# Editing a minibinder against 5-hydroxyisourate hydrolase

The target is 5-hydroxyisourate hydrolase.

Target sequence: MRTGITTHVLDLIQGLPGSNILVELWQYKGKERLLLSSARTNDDGRVEQPLLHELVPGEFELVFHLKDYWQSTKTANVLFETVPIRFHVKVGEPHYHIPLLLSAWGYQTYRGS

Starting binder: QEQPRNAGGSNINILITIEQEGPYLVLKATLFDYDTKRERIKYSTIPAGSDDDALMDGILKLVRKVKQ

All structures and binding effects here are computed predictions, not measurements.

## 1. Q1N/L15F

In the starting binder, Gln1 has no lasting target contact, and Leu15, on the first strand, grazes target Gln108. The mutant is predicted to be neutral, so the start remains the incumbent. Asn1 stays free and Phe15 reaches no further than leucine, although binder Asn11 gains a hydrogen bond to target Asn77.

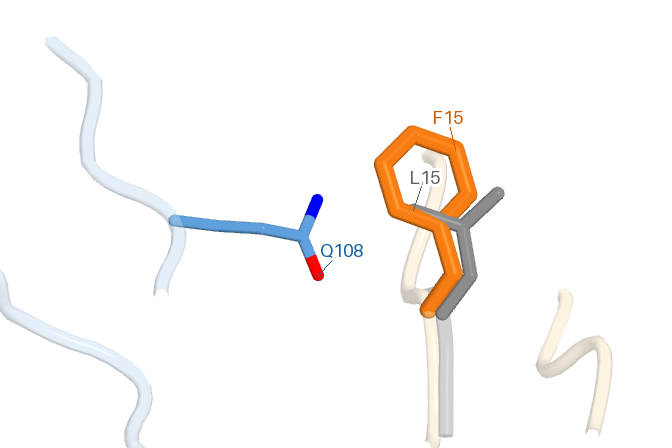
L15F beside target Gln108, with the old side chain gray, the new one orange and the target blue. Throughout, dashed lines are the polar contacts of just the one model drawn; a bond that most other predictions lack is treated as absent in the text.

## 2. N6Y/R64L

Binder Asn6, in the N-terminal loop, brushes target Asn77, while Arg64, on the helix, hydrogen-bonds to the backbone of target Gly15. The modelled interaction hardly changes, and the incumbent stays. Tyr6 finds no partner and Leu64 loses the bond. New packing elsewhere, on target Leu12 and Tyr110, may compensate.

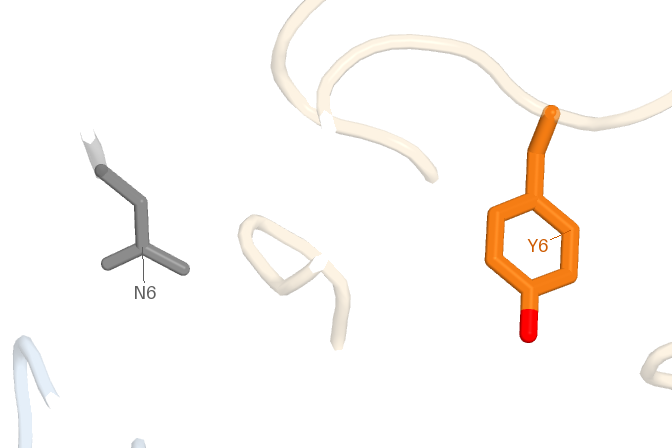
N6Y, with the old binder laid onto the new pose and no target residue close enough to draw.

## 3. I14H/D51L

Binder strand residue Ile14 lightly contacts target Leu12, Ser103 and Gln108, and loop residue Asp51 skims target Ser113. By the score this is a tie, and neither edit is kept. The mutant's placement is uncertain, so this is weak evidence that either edit is tolerated.

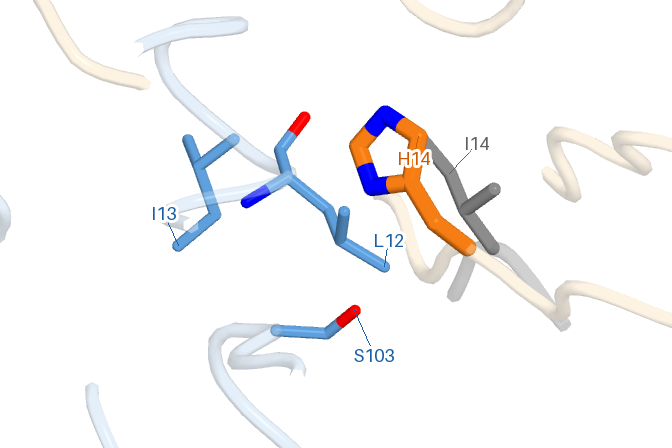
I14H with target Leu12, Ile13 and Ser103.

## 4. Q3A/L15W

Gln3, in the binder's N-terminal loop, has no regular partner, and Leu15 only grazes target Gln108. The mutant is superior by the score and becomes the incumbent.

The pose shifts, setting Ala3 against target Trp105, binder Pro4 against target Asn77 and binder Ile14 against target Leu12. Binder Arg5 and target Ala76 form a backbone hydrogen bond. Trp15 makes only marginal contact, so the benefit may come from the loop settling onto the target, though neither edit is isolated.

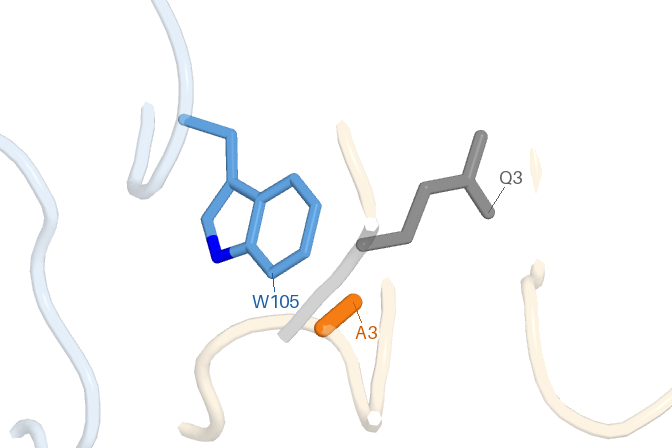
Q3A beside target Trp105, with the old binder laid onto the new pose.

## 5. I14K/W15Q/I16Q

Binder Ile14 and Ile16 both rest on target Leu12, and Ile16 also meets target Leu101. Their backbones hydrogen-bond to target Ser103 and Gln108 respectively, while Trp15 between them makes little contact. The modelled interaction gets weaker, and the edits are dropped. No reliable pose emerges, but lysine and glutamine are plausibly poor cover for the target's leucines.

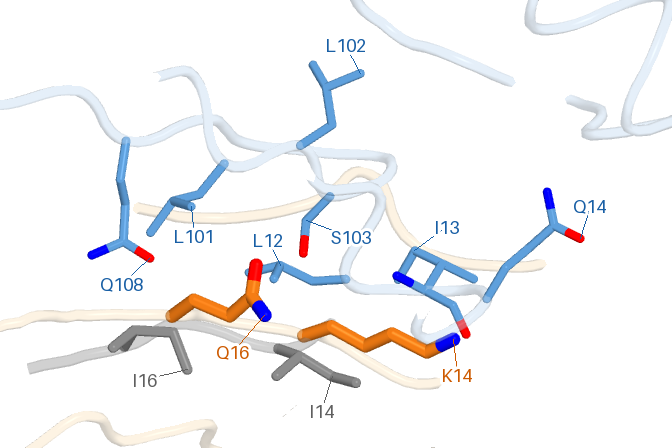
I16Q and I14K laid onto the earlier pose, near target Leu12, Ile13, Leu101, Ser103 and Gln108.

## 6. R5K/D52M

Binder Arg5 pairs its backbone with target Ala76, and helix residue Asp52 hydrogen-bonds to target His97 and Ser113. This pair is predicted to be deleterious and is discarded. The mutant cannot be placed with confidence. I suspect D52M, because lysine can still make a backbone bond, whereas methionine cannot reproduce a carboxylate's hydrogen bonds.

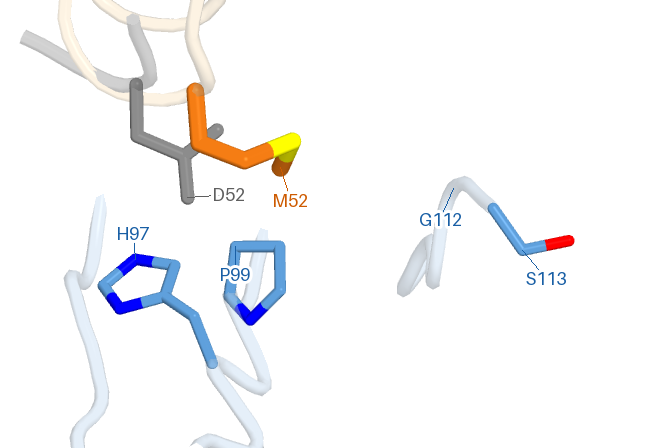
D52M with target His97, Pro99, Gly112 and Ser113.

## 7. N13D/Y34F

Asn13, on the binder's first strand, hydrogen-bonds to target Ser103, and binder Tyr34 sits in a loop without a steady partner. The modelled interaction gets much stronger, making this the incumbent.

Asp13 nestles against target Ser103 and Ala104 and hydrogen-bonds to the backbone of Ala104 and Trp105. A carboxylate suits exposed backbone NH groups, since both oxygens accept hydrogen bonds. Phe34 meanwhile lies against target Trp105, and binder Asp52 gains a bond to target Tyr110. Some contacts lapse, including binder Ile16 on target Leu101. Either edit, or both, could explain the gain.

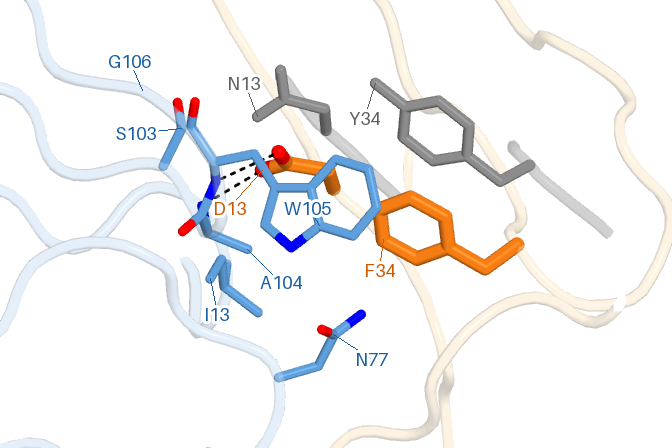
N13D and Y34F with target Asn77, Ser103, Ala104 and Trp105.

## 8. D53P/L60A

On the binder helix, Asp53 forms a salt bridge with target Arg46, and Leu60 covers target Leu10, Gly15 and Leu16. The mutant is far inferior by the score and is rejected. Pro53 loses the salt bridge, Ala60 reaches only Leu10, and binder Met56 comes off target Pro99. Lost charge pairing and lost packing probably both matter, and proline may also disturb the helix.

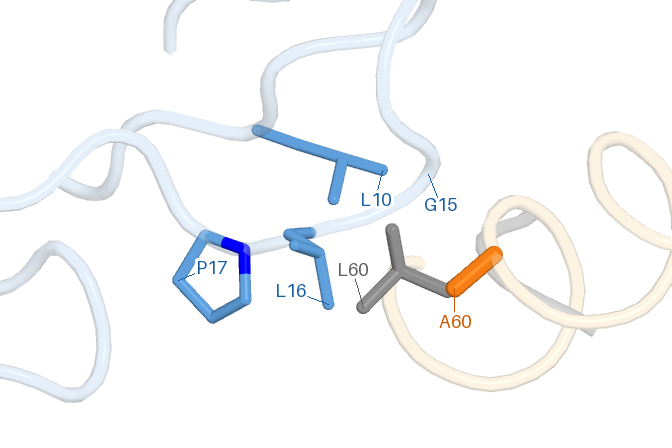
L60A with target Leu10, Gly15, Leu16 and Pro17.

## 9. N6D/M56D

Binder Asn6 now leans on target Thr75, while helix residue Met56 sits among target His8, Leu10, Pro99 and Leu101. The edits are predicted to be strongly deleterious, so the incumbent stands.

In a shifted pose, Asp6 just brushes target Ile13. Asp56 hydrogen-bonds to target His8, His97 and Tyr110 but gives up the leucines and proline, and binder Asp52 loses its bond to His97. The likely lesson is that new hydrogen bonds do not repay the loss of a well-filled hydrophobic site.

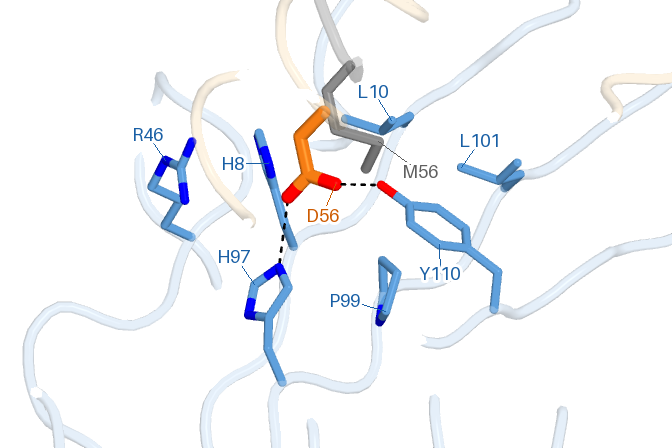
M56D among target His8, Leu10, His97, Pro99, Leu101 and Tyr110.

## 10. N6Q/D13T

Binder Asn6 touches target Thr75, and Asp13 holds the backbone of target Ala104 and Trp105. The modelled interaction gets much weaker, and neither edit survives. The pose moves, leaving Gln6 free and Thr13 with only glancing contacts. Threonine probably cannot replace the carboxylate at that backbone, which agrees with mutant 7, although both comparisons include a second edit.

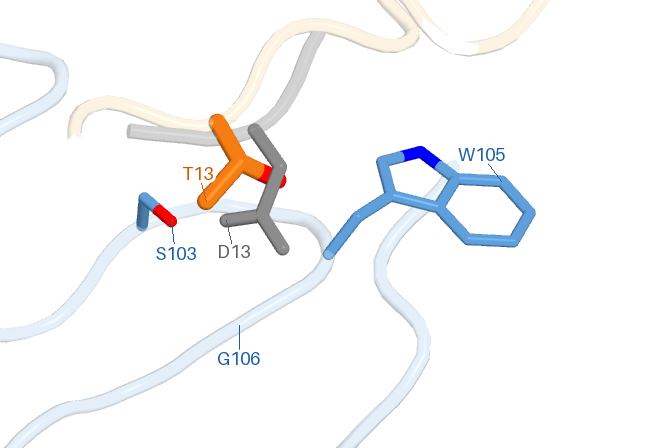
D13T near target Ser103, Trp105 and Gly106, with the old binder laid onto the new pose.

## 11. I14V/I16V

Binder Ile14 rests on target Leu12 and bonds through its backbone to target Ser103, while Ile16 now keeps only its backbone bond to target Gln108. Trimming both is predicted to be beneficial, and the mutant takes over as incumbent.

Both backbone bonds persist. Val14 contacts target Leu12 and Ile13, Val16 meets Leu12, and binder Phe34 adds target Asn77. Valine remains hydrophobic and suited to a strand, and its smaller size may let the strand sit closer.

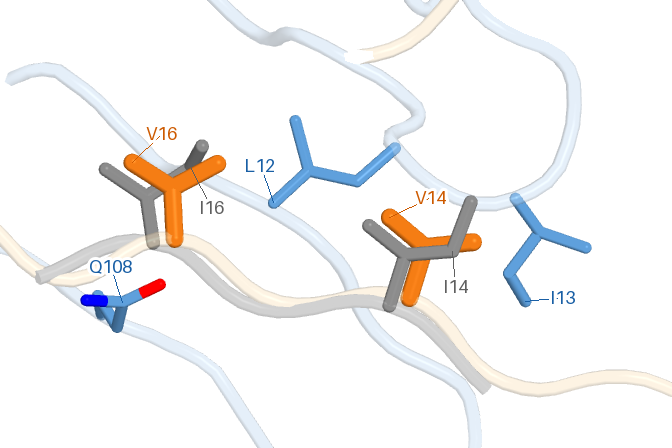
I14V and I16V with target Leu12, Ile13 and Gln108.

## 12. E2N/R5K

Neither Glu2 nor Arg5, in the incumbent's N-terminal loop, holds on to the target. The mutant is level by the score and is not adopted. Both replacements stay unengaged, and extra packing elsewhere on target Ile13 and Gln14 brings no evident advantage.

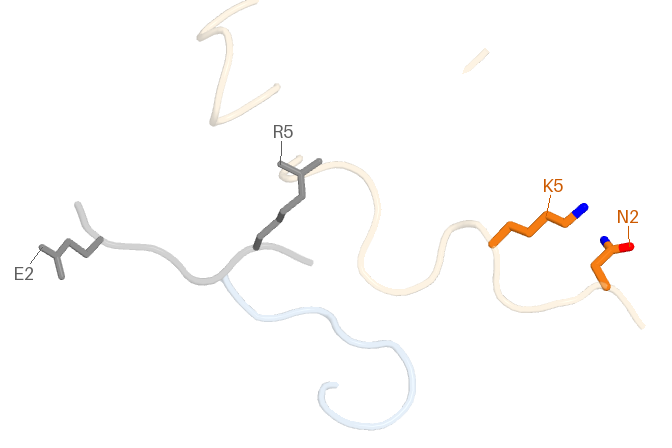
E2N and R5K, with the old binder laid onto the new pose and no target residue within drawing range.

## 13. E2N/N6D

Binder Glu2 is free, whereas Asn6 now hydrogen-bonds to the backbone of target Ala76. The prediction is neutral, leaving the incumbent in place. Neither new residue keeps a target contact, so that bond looks dispensable. This also points to M56D as the main problem in mutant 9.

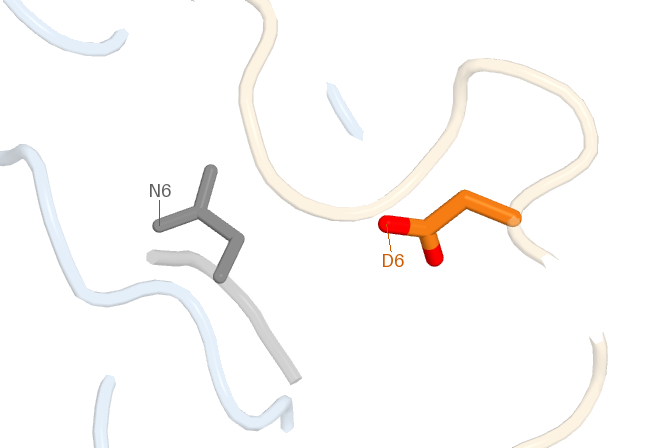
N6D, with the old binder laid onto the new pose and no target residue near enough to show.

## 14. N6W/V16R

Binder Asn6 bonds to target Ala76, and Val16 lies on target Leu12 with its backbone bonded to target Gln108. By the score the mutant is far inferior, and it is set aside. Its pose is too uncertain to read contacts from. Arginine beside a leucine could repeat the polarity mismatch suspected in mutant 5, but the bulky tryptophan may also interfere.

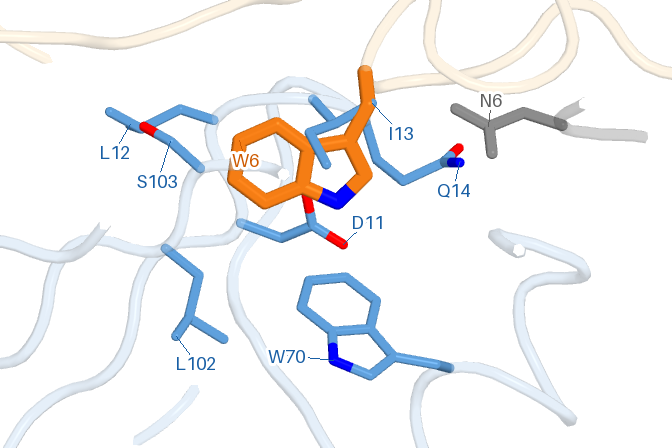
N6W laid onto the earlier pose, near target Asp11, Leu12, Ile13, Gln14 and Trp70.

## 15. R5K/N6D

Of these two binder loop residues, only Asn6 has a steady partner, target Ala76. The modelled interaction is essentially unchanged, and the incumbent is retained. Lys5 and Asp6 both stay off the target, again suggesting that the Asn6 bond adds little.

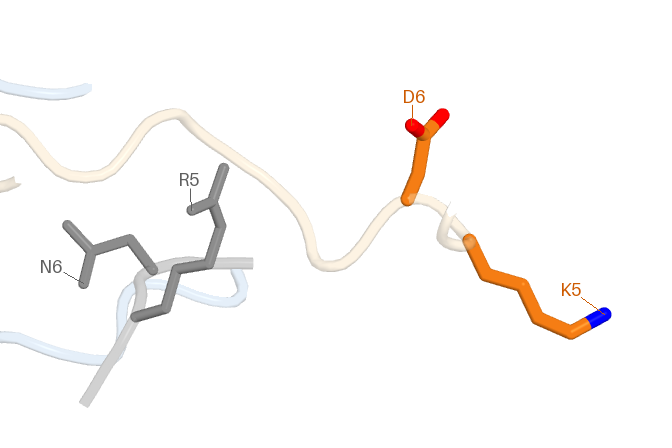
N6D and R5K, with the old binder laid onto the new pose and no target residue close enough to draw.

## 16. E2N/R38E

Binder Glu2 and Arg38, the latter on the third strand, both lack lasting target contacts. The pair is predicted to be neutral and is not carried forward. Asn2 and Glu38 are equally uninvolved, which probably explains why even a charge reversal passes unnoticed.

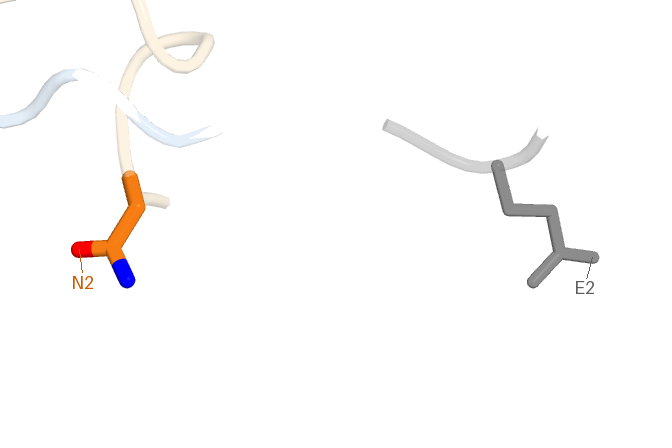
E2N, with the old binder laid onto the new pose and no target residue within drawing range.

## 17. Q1S/N6D/S10R

In the binder's N-terminal loop, Gln1 and Ser10 are unengaged and Asn6 bonds to target Ala76. This mutant is superior by the score and replaces the incumbent.

Ser1 and Arg10 find no steady partner, and Asp6 only skims target Ile13, Gln14 and Lys74, so their own contacts do not explain the gain. It may be indirect: the backbone of binder Ala3 bonds to target Asn77, and binder Pro4 settles on target Ala104 and Trp105, though binder Phe34 leaves Asn77. No single edit can be credited.

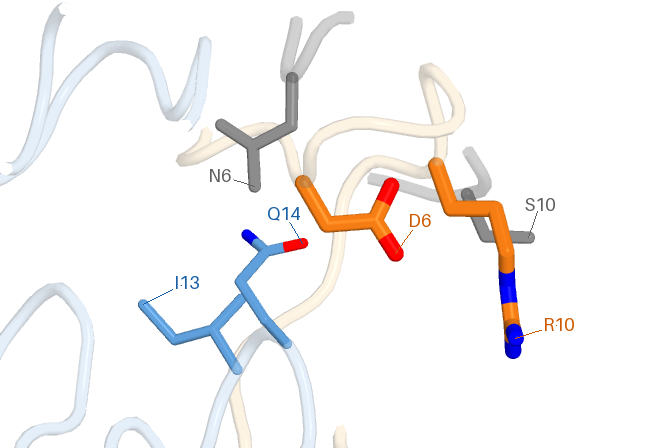
N6D and S10R near target Ile13 and Gln14, with the old binder laid onto the new pose.

## The resulting design and what the target wants

Mutant 17 is the best overall and is far superior to the start by the score. It carries Q1S/Q3A/N6D/S10R/N13D/I14V/L15W/I16V/Y34F.

Final binder: SEAPRDAGGRNIDVWVTIEQEGPYLVLKATLFDFDTKRERIKYSTIPAGSDDDALMDGILKLVRKVKQ

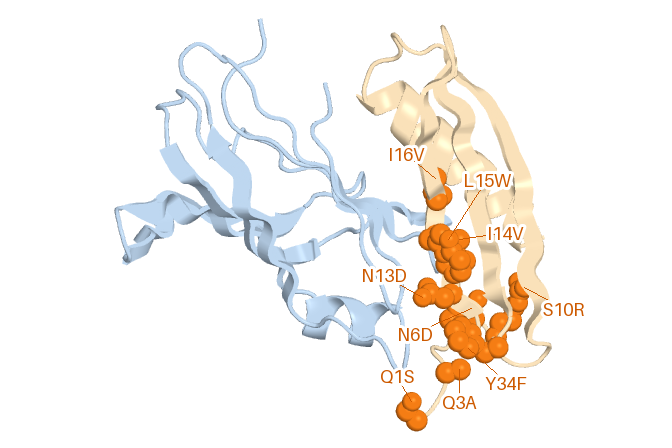
The final complex, with the target pale blue, the binder pale orange and side chains that differ from the start as orange spheres.

The predictions favor a helix with a well-filled hydrophobic face. Binder Met56, Ile59, Leu60 and Val63 together cover target Leu10, Leu12, Leu16, Pro99 and Leu101, and binder Leu55 meets target Tyr110. Charged residues flank that face. At one end, binder Asp52 bonds to target His8, His97 and Tyr110, and binder Asp53 pairs with target Arg46. At the other, binder Arg64 and Lys67 reach the target backbone from Ile13 to Gly15, although Arg64 appears replaceable.

On the binder's first strand, they favor aspartate at 13 for the backbone of target Ala104 and Trp105, and compact hydrophobic residues at 14 and 16 for target Leu12. Binder Phe34 and Pro4 supply nonpolar cover for target Trp105. The N-terminal loop otherwise contacts the target through its backbone and tolerates several polar substitutions.

Because every mutant combines edits, the warnings are inferences. The predictions argue against a charge at binder position 56, a small residue at 60, long polar side chains at 14 and 16, and removal of the carboxylates at 13, 52 and 53.